Mutating a Two-Helix Minibinder Against a DUF3331 Domain

The target is a DUF3331 domain-containing protein from Burkholderiaceae, a family named for a domain of unknown function. The site poses a mixed chemical problem. One target helix presents nonpolar residues (V87, I90, L93, V97, A98) together with Y94, but the acid E91 sits among them. Beside it lie a strand and loop carrying V23 and the acids E22, D25 and D26, and past the helix end come I101 and D102. A binder must cover greasy surface without leaving the acids badly matched. Structures and binding effects alike were computed, and no experiment has tested them.

Target sequence: MLTEACRSGNATTQAPVVRVVEVSDDHLLVRWVEPGKCHYGEQKWRLGVASRNGYCVLSNRRIGRGEPAYRPTGRPRPRNYVAMIAVTAIEALYMAVARQID

The starting design, an 89-residue minibinder, laid two helices on this site. Helix 1 placed L6, F10, F14 and F17 along the target helix; helix 2 placed V36, M40, F43 and L46 there, with Q47 and R51 near E22. This was the first parent, and each mutant was compared with the parent of its moment.

Starting binder sequence: SKKRKLKRAFRKFFKFFRRKRRKAPPKNPKKYIRYVKKFMRVFRKLQKYKRAERNPEEAEELAEELLRLIRQIIEEEENDDDFDDEDDQ

This is the structural model for those sequences.
């Protein structure tokens, strides 16, 4: 598992535990554990544009409507369909990985 | 060494990627998404490199591929981006 960002990062009391399991060129595989609501082991997230204002679940930074972001996919519509991960959060994760090169 | 070259290449790459992100607010979201997908290829290969670090032959091959890929993407995007931003084309 290359990259883990296991955080309860938002300002609410009920934050998901989120891990980026895999990156590919057109999607992420994301592990999502939200107690009492849903659990996804390897949920596919695709790069698109934010359909509404919100916050990145990894960095807890604001994402504006129309801004590029990763969003969950799947059928039926996932319980966490409003969740977003900012491109900048993925950049930060892989910057940290690159810093580990001795 | 190859590791030092790779660290320098990644510093340039992240600086370049941040600059591109700032310059490409979404006039055309499809173009911006295309740029991001190119950069994700680098992250995917970095992921493979880190997984292979105990295998010196594989790690060296992946490091060389990473160096080439980073250079290629920067050159492609510099040429795509720049010189004709005046009114006419």
């Amino acid at each position: 598992m290359l990259t883990e960002a296991c955080r309860s990062g938002n300002a609410t009391t009920q934050a998901p535990v989120v891990r980026v399991v895999e990156v590919s060129d057109d999607h992420l595989l994301v592990r999502w554990v939200e107690p009492g609501k849903c659990h996804y082991g390897e949920q596919k997230w695709r790069l698109g544009v934010a359909s509404r204002n919100g916050y990145c679940v990894l960095s807890n930074r604001r994402i504006g409507r129309g801004e590029p972001a990763y969003r969950p996919t799947g059928r039926p519509r996932p319980r966490n369909y409003v969740a977003m991960i900012a491109v900048t959060a993925i950049e930060a994760l892989y910057m940290a990985v690159a810093r580990q090169i001795d | 060494s190859k590791k030092r070259k790779l660290k320098r290449a990644f510093r340039k790459f992240f600086k370049f990627f941040r600059r591109k992100r700032r310059k490409a607010p979404p006039k055309n979201p499809k173009k911006y998404i295309r740029y991001v997908k190119k950069f994700m290829r680098v992250f995917r290969k970095l992921q493979k490199y880190k997984r292979a670090e105990r295998n010196p032959e594989e790690a060296e091959e992946l490091a060389e591929e990473l160096l080439r890929l980073i250079r290629q993407i920067i050159e492609e995007e510099e040429n795509d981006d720049d010189f004709d931003d005046e009114d006419d084309q």

1. The first mutant combined F17→E, P26→I, Y32→W and L46→K, and was computed to be strongly unfavorable. The parent stayed. In it, F17 of helix 1 lay on E91, Y32 of helix 2 on P68, and L46 of helix 2 against Y94, V97 and A98; P26, in the loop, had no lasting contact. The mutant's model settled on no reliable placement, so new contacts cannot be read. An acid facing E91 probably hurt, though the edits were not separated.

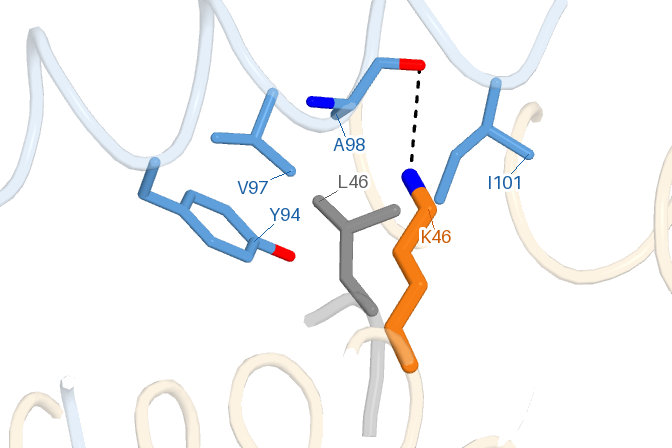
The L46→K edit in close-up, with the old side chain in gray, the new one in orange and target residues Y94, V97, A98 and I101 in blue. Throughout, dashed lines are the polar contacts of just the one model drawn; only those that persist from model to model count as bonds in the text.

2. Next came P29→V, R41→Q, R44→I and Y49→E, all in helix 2. Together they were computed to be strongly unfavorable, and the parent was kept. V29 gained packing on V49 and P68, Q41 settled on D25, and I44 touched V23 as well as S24. E49, however, lost the contact Y49 had made with I101, and the whole pose shifted. Removing two positive charges near D25 may have contributed.

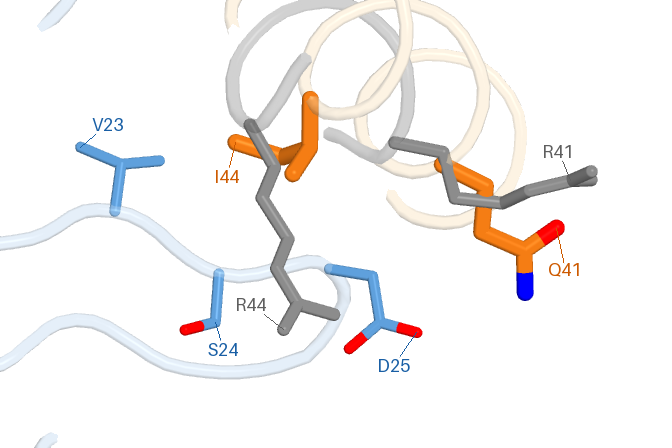
The R44→I and R41→Q edits beside target residues V23, S24 and D25.

3. R18→L in helix 1 was joined by V36→H, R41→H and L46→K in helix 2. A strongly unfavorable effect was computed, leaving the parent in place. L18 reached M95, H36 hydrogen-bonded to Y70 and E91, and K46 formed a salt bridge with D102. H41 lost R41's slight contact with D25. The pose shifted, and L6 and F10 lost contacts with I101 and A98 respectively. The new polar contacts perhaps did not repay the loss of nonpolar side chains at 36 and 46.

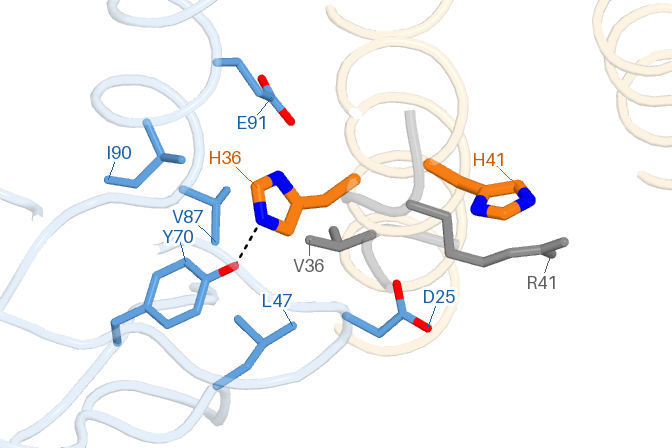
The V36→H and R41→H edits, with target residues D25, L47, Y70, V87, I90 and E91.

4. Two edits, L6→A in helix 1 and F43→Y in helix 2, made up this mutant. It too was computed to be strongly unfavorable, so the parent remained. A6 lost L6's contact with I101. Y43 kept I90 and Y94, gave up E91, and added V23 and L93. Elsewhere, K3 left I101 and M40 left Y70. Alanine's small size offers a likely reason for the lost contact at position 6, but the pair cannot be untangled.

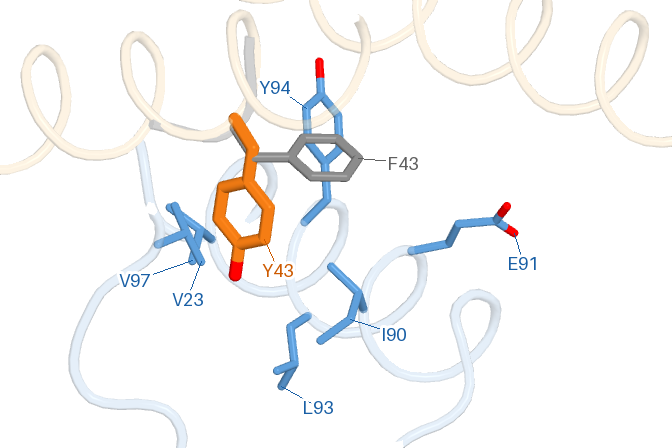
The F43→Y edit among target residues V23, I90, E91, L93, Y94 and V97.

5. F14→Y in helix 1 was paired with F43→L in helix 2, a change computed to be strongly unfavorable; the parent was retained. F14 had covered E91, Y94 and M95, whereas Y14 kept only M95. F43 had covered I90, E91 and Y94, whereas L43 kept only Y94. F39 newly touched E91. The reduced cover over the target helix plausibly explains the result.

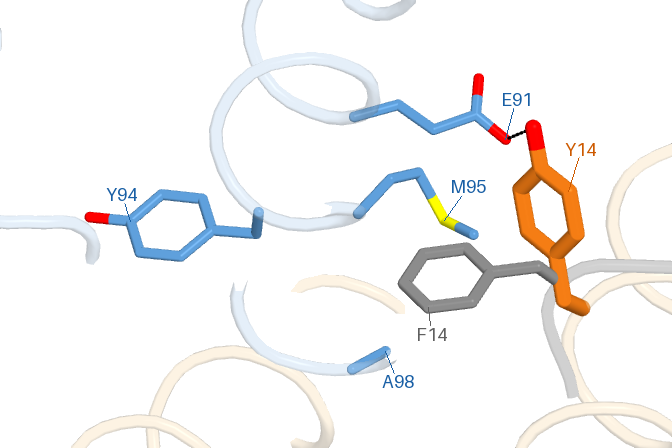
The F14→Y edit near target residues E91, Y94, M95 and A98.

6. The next mutant carried R41→G and K50→D, both in helix 2. It was computed to be plainly unfavorable, and the parent went on unchanged. The direct contacts hardly differed: position 41 still grazed D25 and position 50 still lay on V97. K7 exchanged packing on I101 for a hydrogen bond to the backbone of R99. Contacts alone do not account for the result; a less positive binder facing several target acids is one possibility.

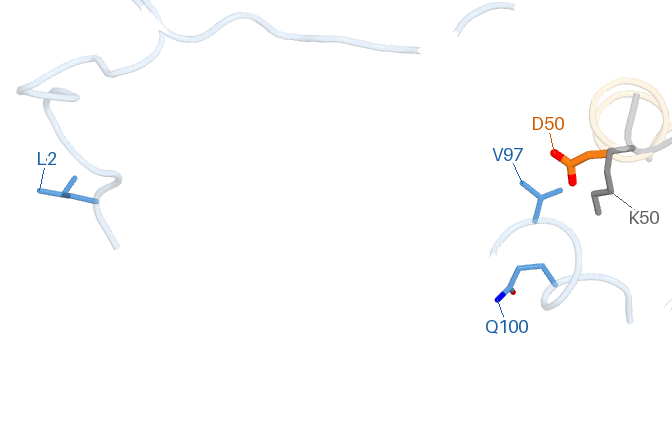
The K50→D edit with target residues L2, V97 and Q100.

7. F17→N and R21→H in helix 1 were combined with M40→V and Q47→V in helix 2. The set was computed to be strongly unfavorable and was not carried forward. N17 only grazed E91, and H21 lost R21's salt bridge with E91 while still packing on T88. V40 exchanged Y70 and I90 for V23. V47 lost every contact of Q47: packing on E22 and hydrogen bonds to Y94 and the V23 backbone. R44 gained a salt bridge with D25, which evidently did not compensate. Valine's shorter reach may explain the gap at 47.

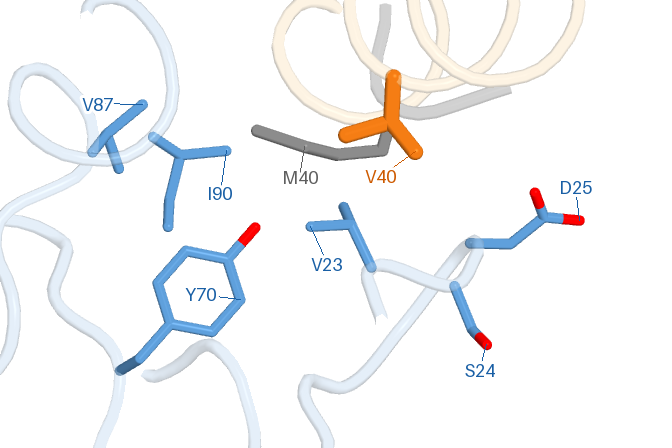
The M40→V edit beside target residues V23, S24, D25, Y70, V87 and I90.

8. This mutant held L6→Y and F14→L in helix 1, with I33→V and L46→V in helix 2. The combination was computed to be strongly unfavorable, and the parent stood. There, L6 met I101, F14 met E91, Y94 and M95, I33 met L47 and G48, and L46 met Y94, V97 and A98. No dependable pose emerged for the mutant. Shorter side chains at 33 and 46 could have weakened the packing, but the contacts cannot confirm it.

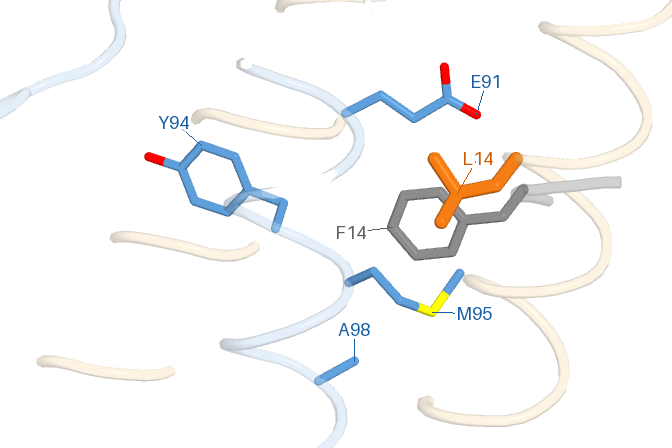
The F14→L edit with target residues E91, Y94, M95 and A98.

9. F10→T in helix 1 accompanied K37→P, M40→F and R41→I in helix 2. Their joint effect was computed to be strongly unfavorable, so none was kept. T10 lost F10's packing on A98 and I101, leaving a hydrogen bond from its own backbone to Y94. P37 only skimmed D25 where K37 had packed on D26, and I41 touched D25 as lightly as R41 had. F40 kept Y70 and I90 and added V23 and D25. Proline is poorly suited to the middle of a helix, a likely burden here.

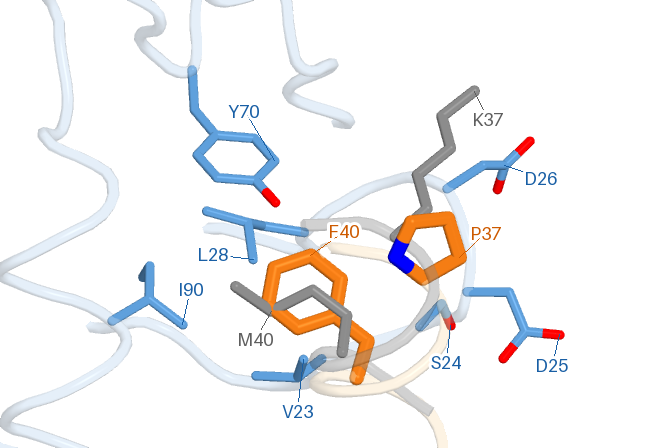
The M40→F and K37→P edits among target residues V23, S24, D25, D26, L28, Y70 and I90.

10. R18→E in helix 1 was made with R41→L, Y49→D and R51→M in helix 2. These edits were computed to be strongly unfavorable, and the parent was unchanged. In the parent, R18 and R41 sat at the margins of E91 and D25, Y49 lay on I101, and R51 formed a salt bridge with E22. The mutant gave no trustworthy pose. Losing positive charge and adding acids near target acids is a reasonable explanation.

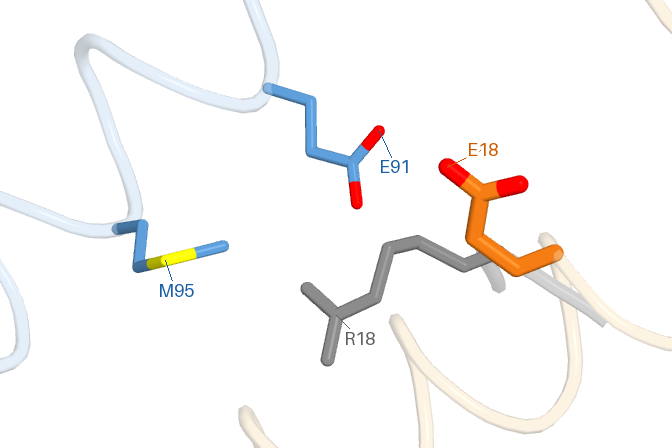
The R18→E edit, with the mutant laid onto the earlier design's pose, near target residues E91 and M95.

11. Here L6→Y and R21→L in helix 1 met L46→M and Q47→Y in helix 2. The mutant was computed to be strongly unfavorable; the parent persisted. Its L6 touched I101, R21 paired with E91 and packed on T88, L46 covered Y94, V97 and A98, and Q47 bonded to Y94 and the V23 backbone. With no settled pose to compare, the cause stays open, though L21 could not replace R21's charge opposite E91.

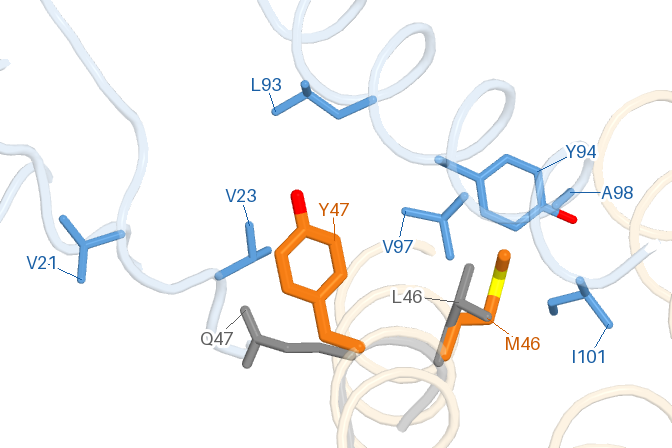
The L46→M and Q47→Y edits with target residues V21, V23, L93, Y94, V97, A98 and I101.

12. K3→M and F17→R, both in helix 1, formed the next mutant. It was computed to be neutral, neither favorable nor unfavorable, and the parent was kept. M3 held D102 but lost I101. R17 stayed on E91 and added a salt bridge to it, while F14 lost its own contact with E91. The new charge pairing may have offset the lost packing.

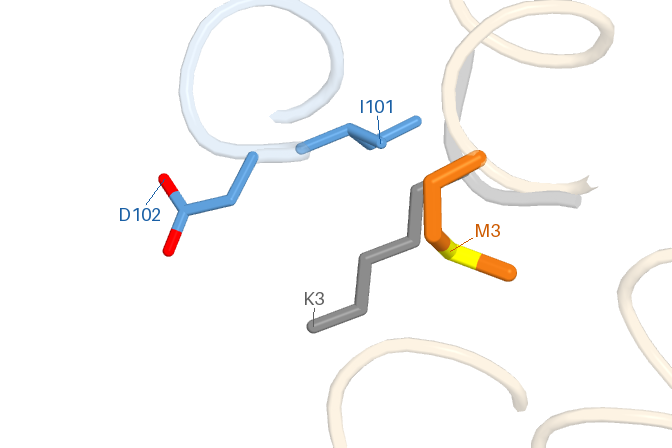
The K3→M edit beside target residues I101 and D102.

13. F14→L in helix 1 and P26→A in the loop were combined with R41→L and L46→Y in helix 2. The result was computed to be strongly unfavorable, and the parent held. Its F14 lay on E91, Y94 and M95, its L46 on Y94, V97 and A98; R41 merely grazed D25 and P26 touched nothing lastingly. The mutant again lacked a credible pose. Tyrosine's extra bulk and polarity at 46 may have been awkward, but no edit can be singled out.

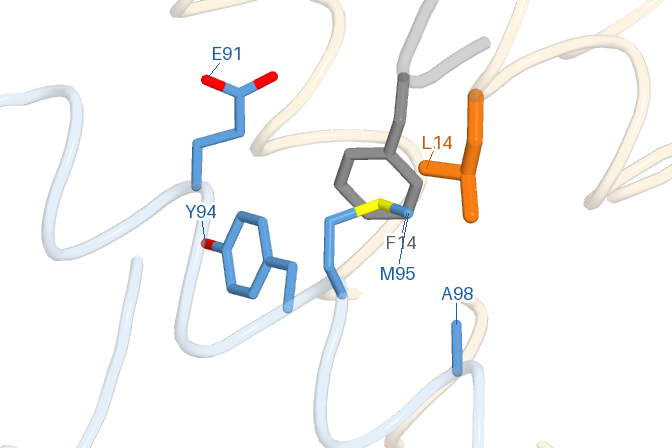
The F14→L edit near target residues E91, Y94, M95 and A98.

14. Helix 2 received R44→K and Q47→L. This mutant was computed to be favorable, and both edits were carried forward in a new parent. K44 kept R44's contact with S24. L47 gave up Q47's contacts with E22, Y94 and the V23 backbone, and instead packed on M1, L2, V23 and V97. F10 and F13 gained contacts with Y94, while L6 lost I101. Leucine's match to nonpolar neighbors is a plausible reason, although the two edits came together.

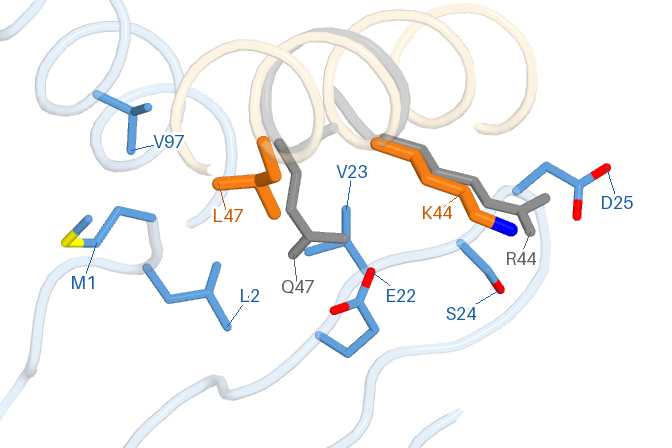
The Q47→L and R44→K edits with target residues M1, L2, E22, V23, S24, D25 and V97.

15. Built on that parent, the next mutant had F13→E and F17→W in helix 1 and M40→R and K50→E in helix 2. It was computed to be strongly unfavorable, so the new parent stayed. There, F13 lay on Y94, F17 on E91, M40 on V23 and I90, and K50 on M1 and Q100. The mutant reached no firm pose. Charges at 13 and 40, where nonpolar side chains had packed, probably fitted poorly.

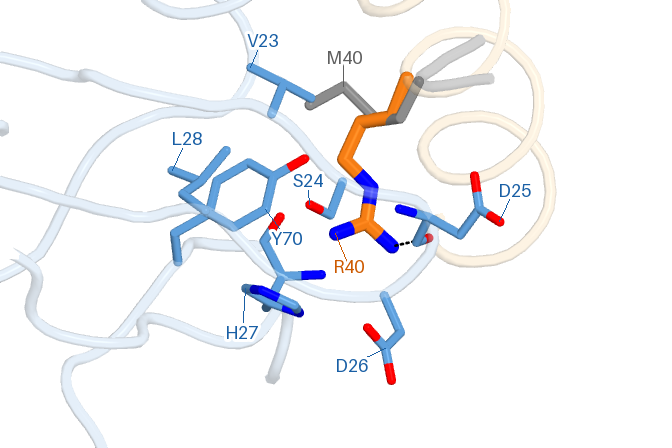
The M40→R edit among target residues V23, S24, D25, D26, H27, L28 and Y70.

16. Four helix 1 edits followed: F10→A, F13→M, F14→L and R18→Q. Together they were computed to be favorable, and all four entered the parent. A10 kept the backbone hydrogen bond and packing on Y94 but lost A98 and I101. M13 only brushed Y94, while L14 held all of F14's contacts: E91, Y94 and M95. Q18 hydrogen-bonded to E91, which R18 had not steadily touched. L6 regained I101, and K7 bonded to the R99 backbone. The uncharged, polar Q18 may have helped, but its share is unknown.

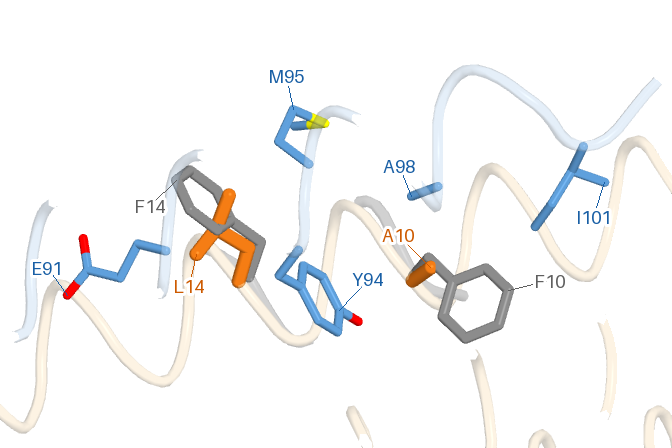
The F14→L and F10→A edits with target residues E91, Y94, M95, A98 and I101.

17. R11→L in helix 1 was tried with K37→R in helix 2. The pair was computed to be neutral and was not adopted. L11 exchanged M95 for A98, and R37 stayed on D25 as K37 had. K3 lost I101 and A10 lost its packing on Y94. One modest nonpolar contact replacing another, with positive charge kept at 37, fits the absence of a clear change.

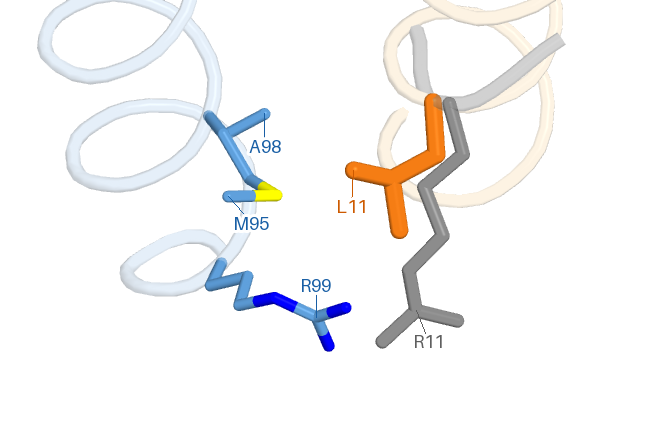
The R11→L edit near target residues M95, A98 and R99.

The best design was therefore the mutant of paragraph 16, carrying F10→A, F13→M, F14→L, R18→Q, R44→K and Q47→L. Against the starting design, its computed improvement was large.

Final binder sequence: SKKRKLKRAARKMLKFFQRKRRKAPPKNPKKYIRYVKKFMRVFKKLLKYKRAERNPEEAEELAEELLRLIRQIIEEEENDDDFDDEDDQ

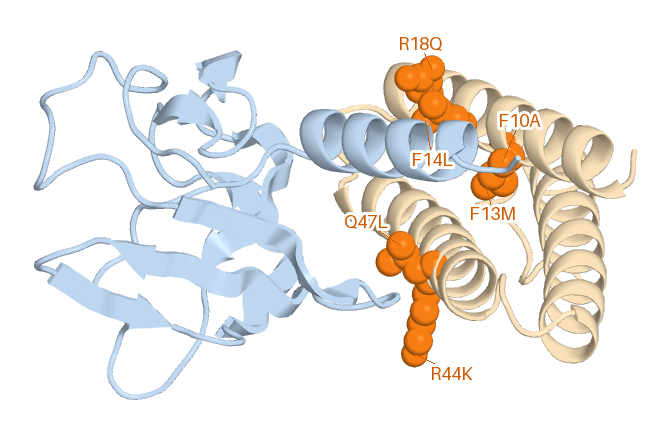
The whole final complex, with the target in pale blue, the binder in pale orange and the side chains that differ from the start as orange spheres.

What the predictions favored was a nonpolar core edged with positive charge. In helix 2, F43 and L46 covered Y94 and its neighbors, M40 covered V23 and I90, and L47 joined V23 to V97. Every replacement tried at 40, 43 or 46 fell in an unfavorable mutant, always alongside other edits, so keeping these residues is the cautious choice. At 47, leucine appeared in a favorable pair, while valine and tyrosine appeared only in unfavorable sets.

In helix 1, L6 suited I101, and position 14 called for a nonpolar side chain over E91, Y94 and M95. Leucine there succeeded only in the company of paragraph 16, so its value may depend on context. Position 10 tolerated alanine in that same company.

Around this core, R21 and R51 paired with E91 and E22, K44 lay by V23 and S24, and K37 or R37 served near D25. At 18, glutamine was part of a favorable set, whereas leucine and glutamate were not. The predictions advise against acids at 13, 17, 18, 49 and 50, charge at 40, and proline at 37, with the caution that none of these was tested alone.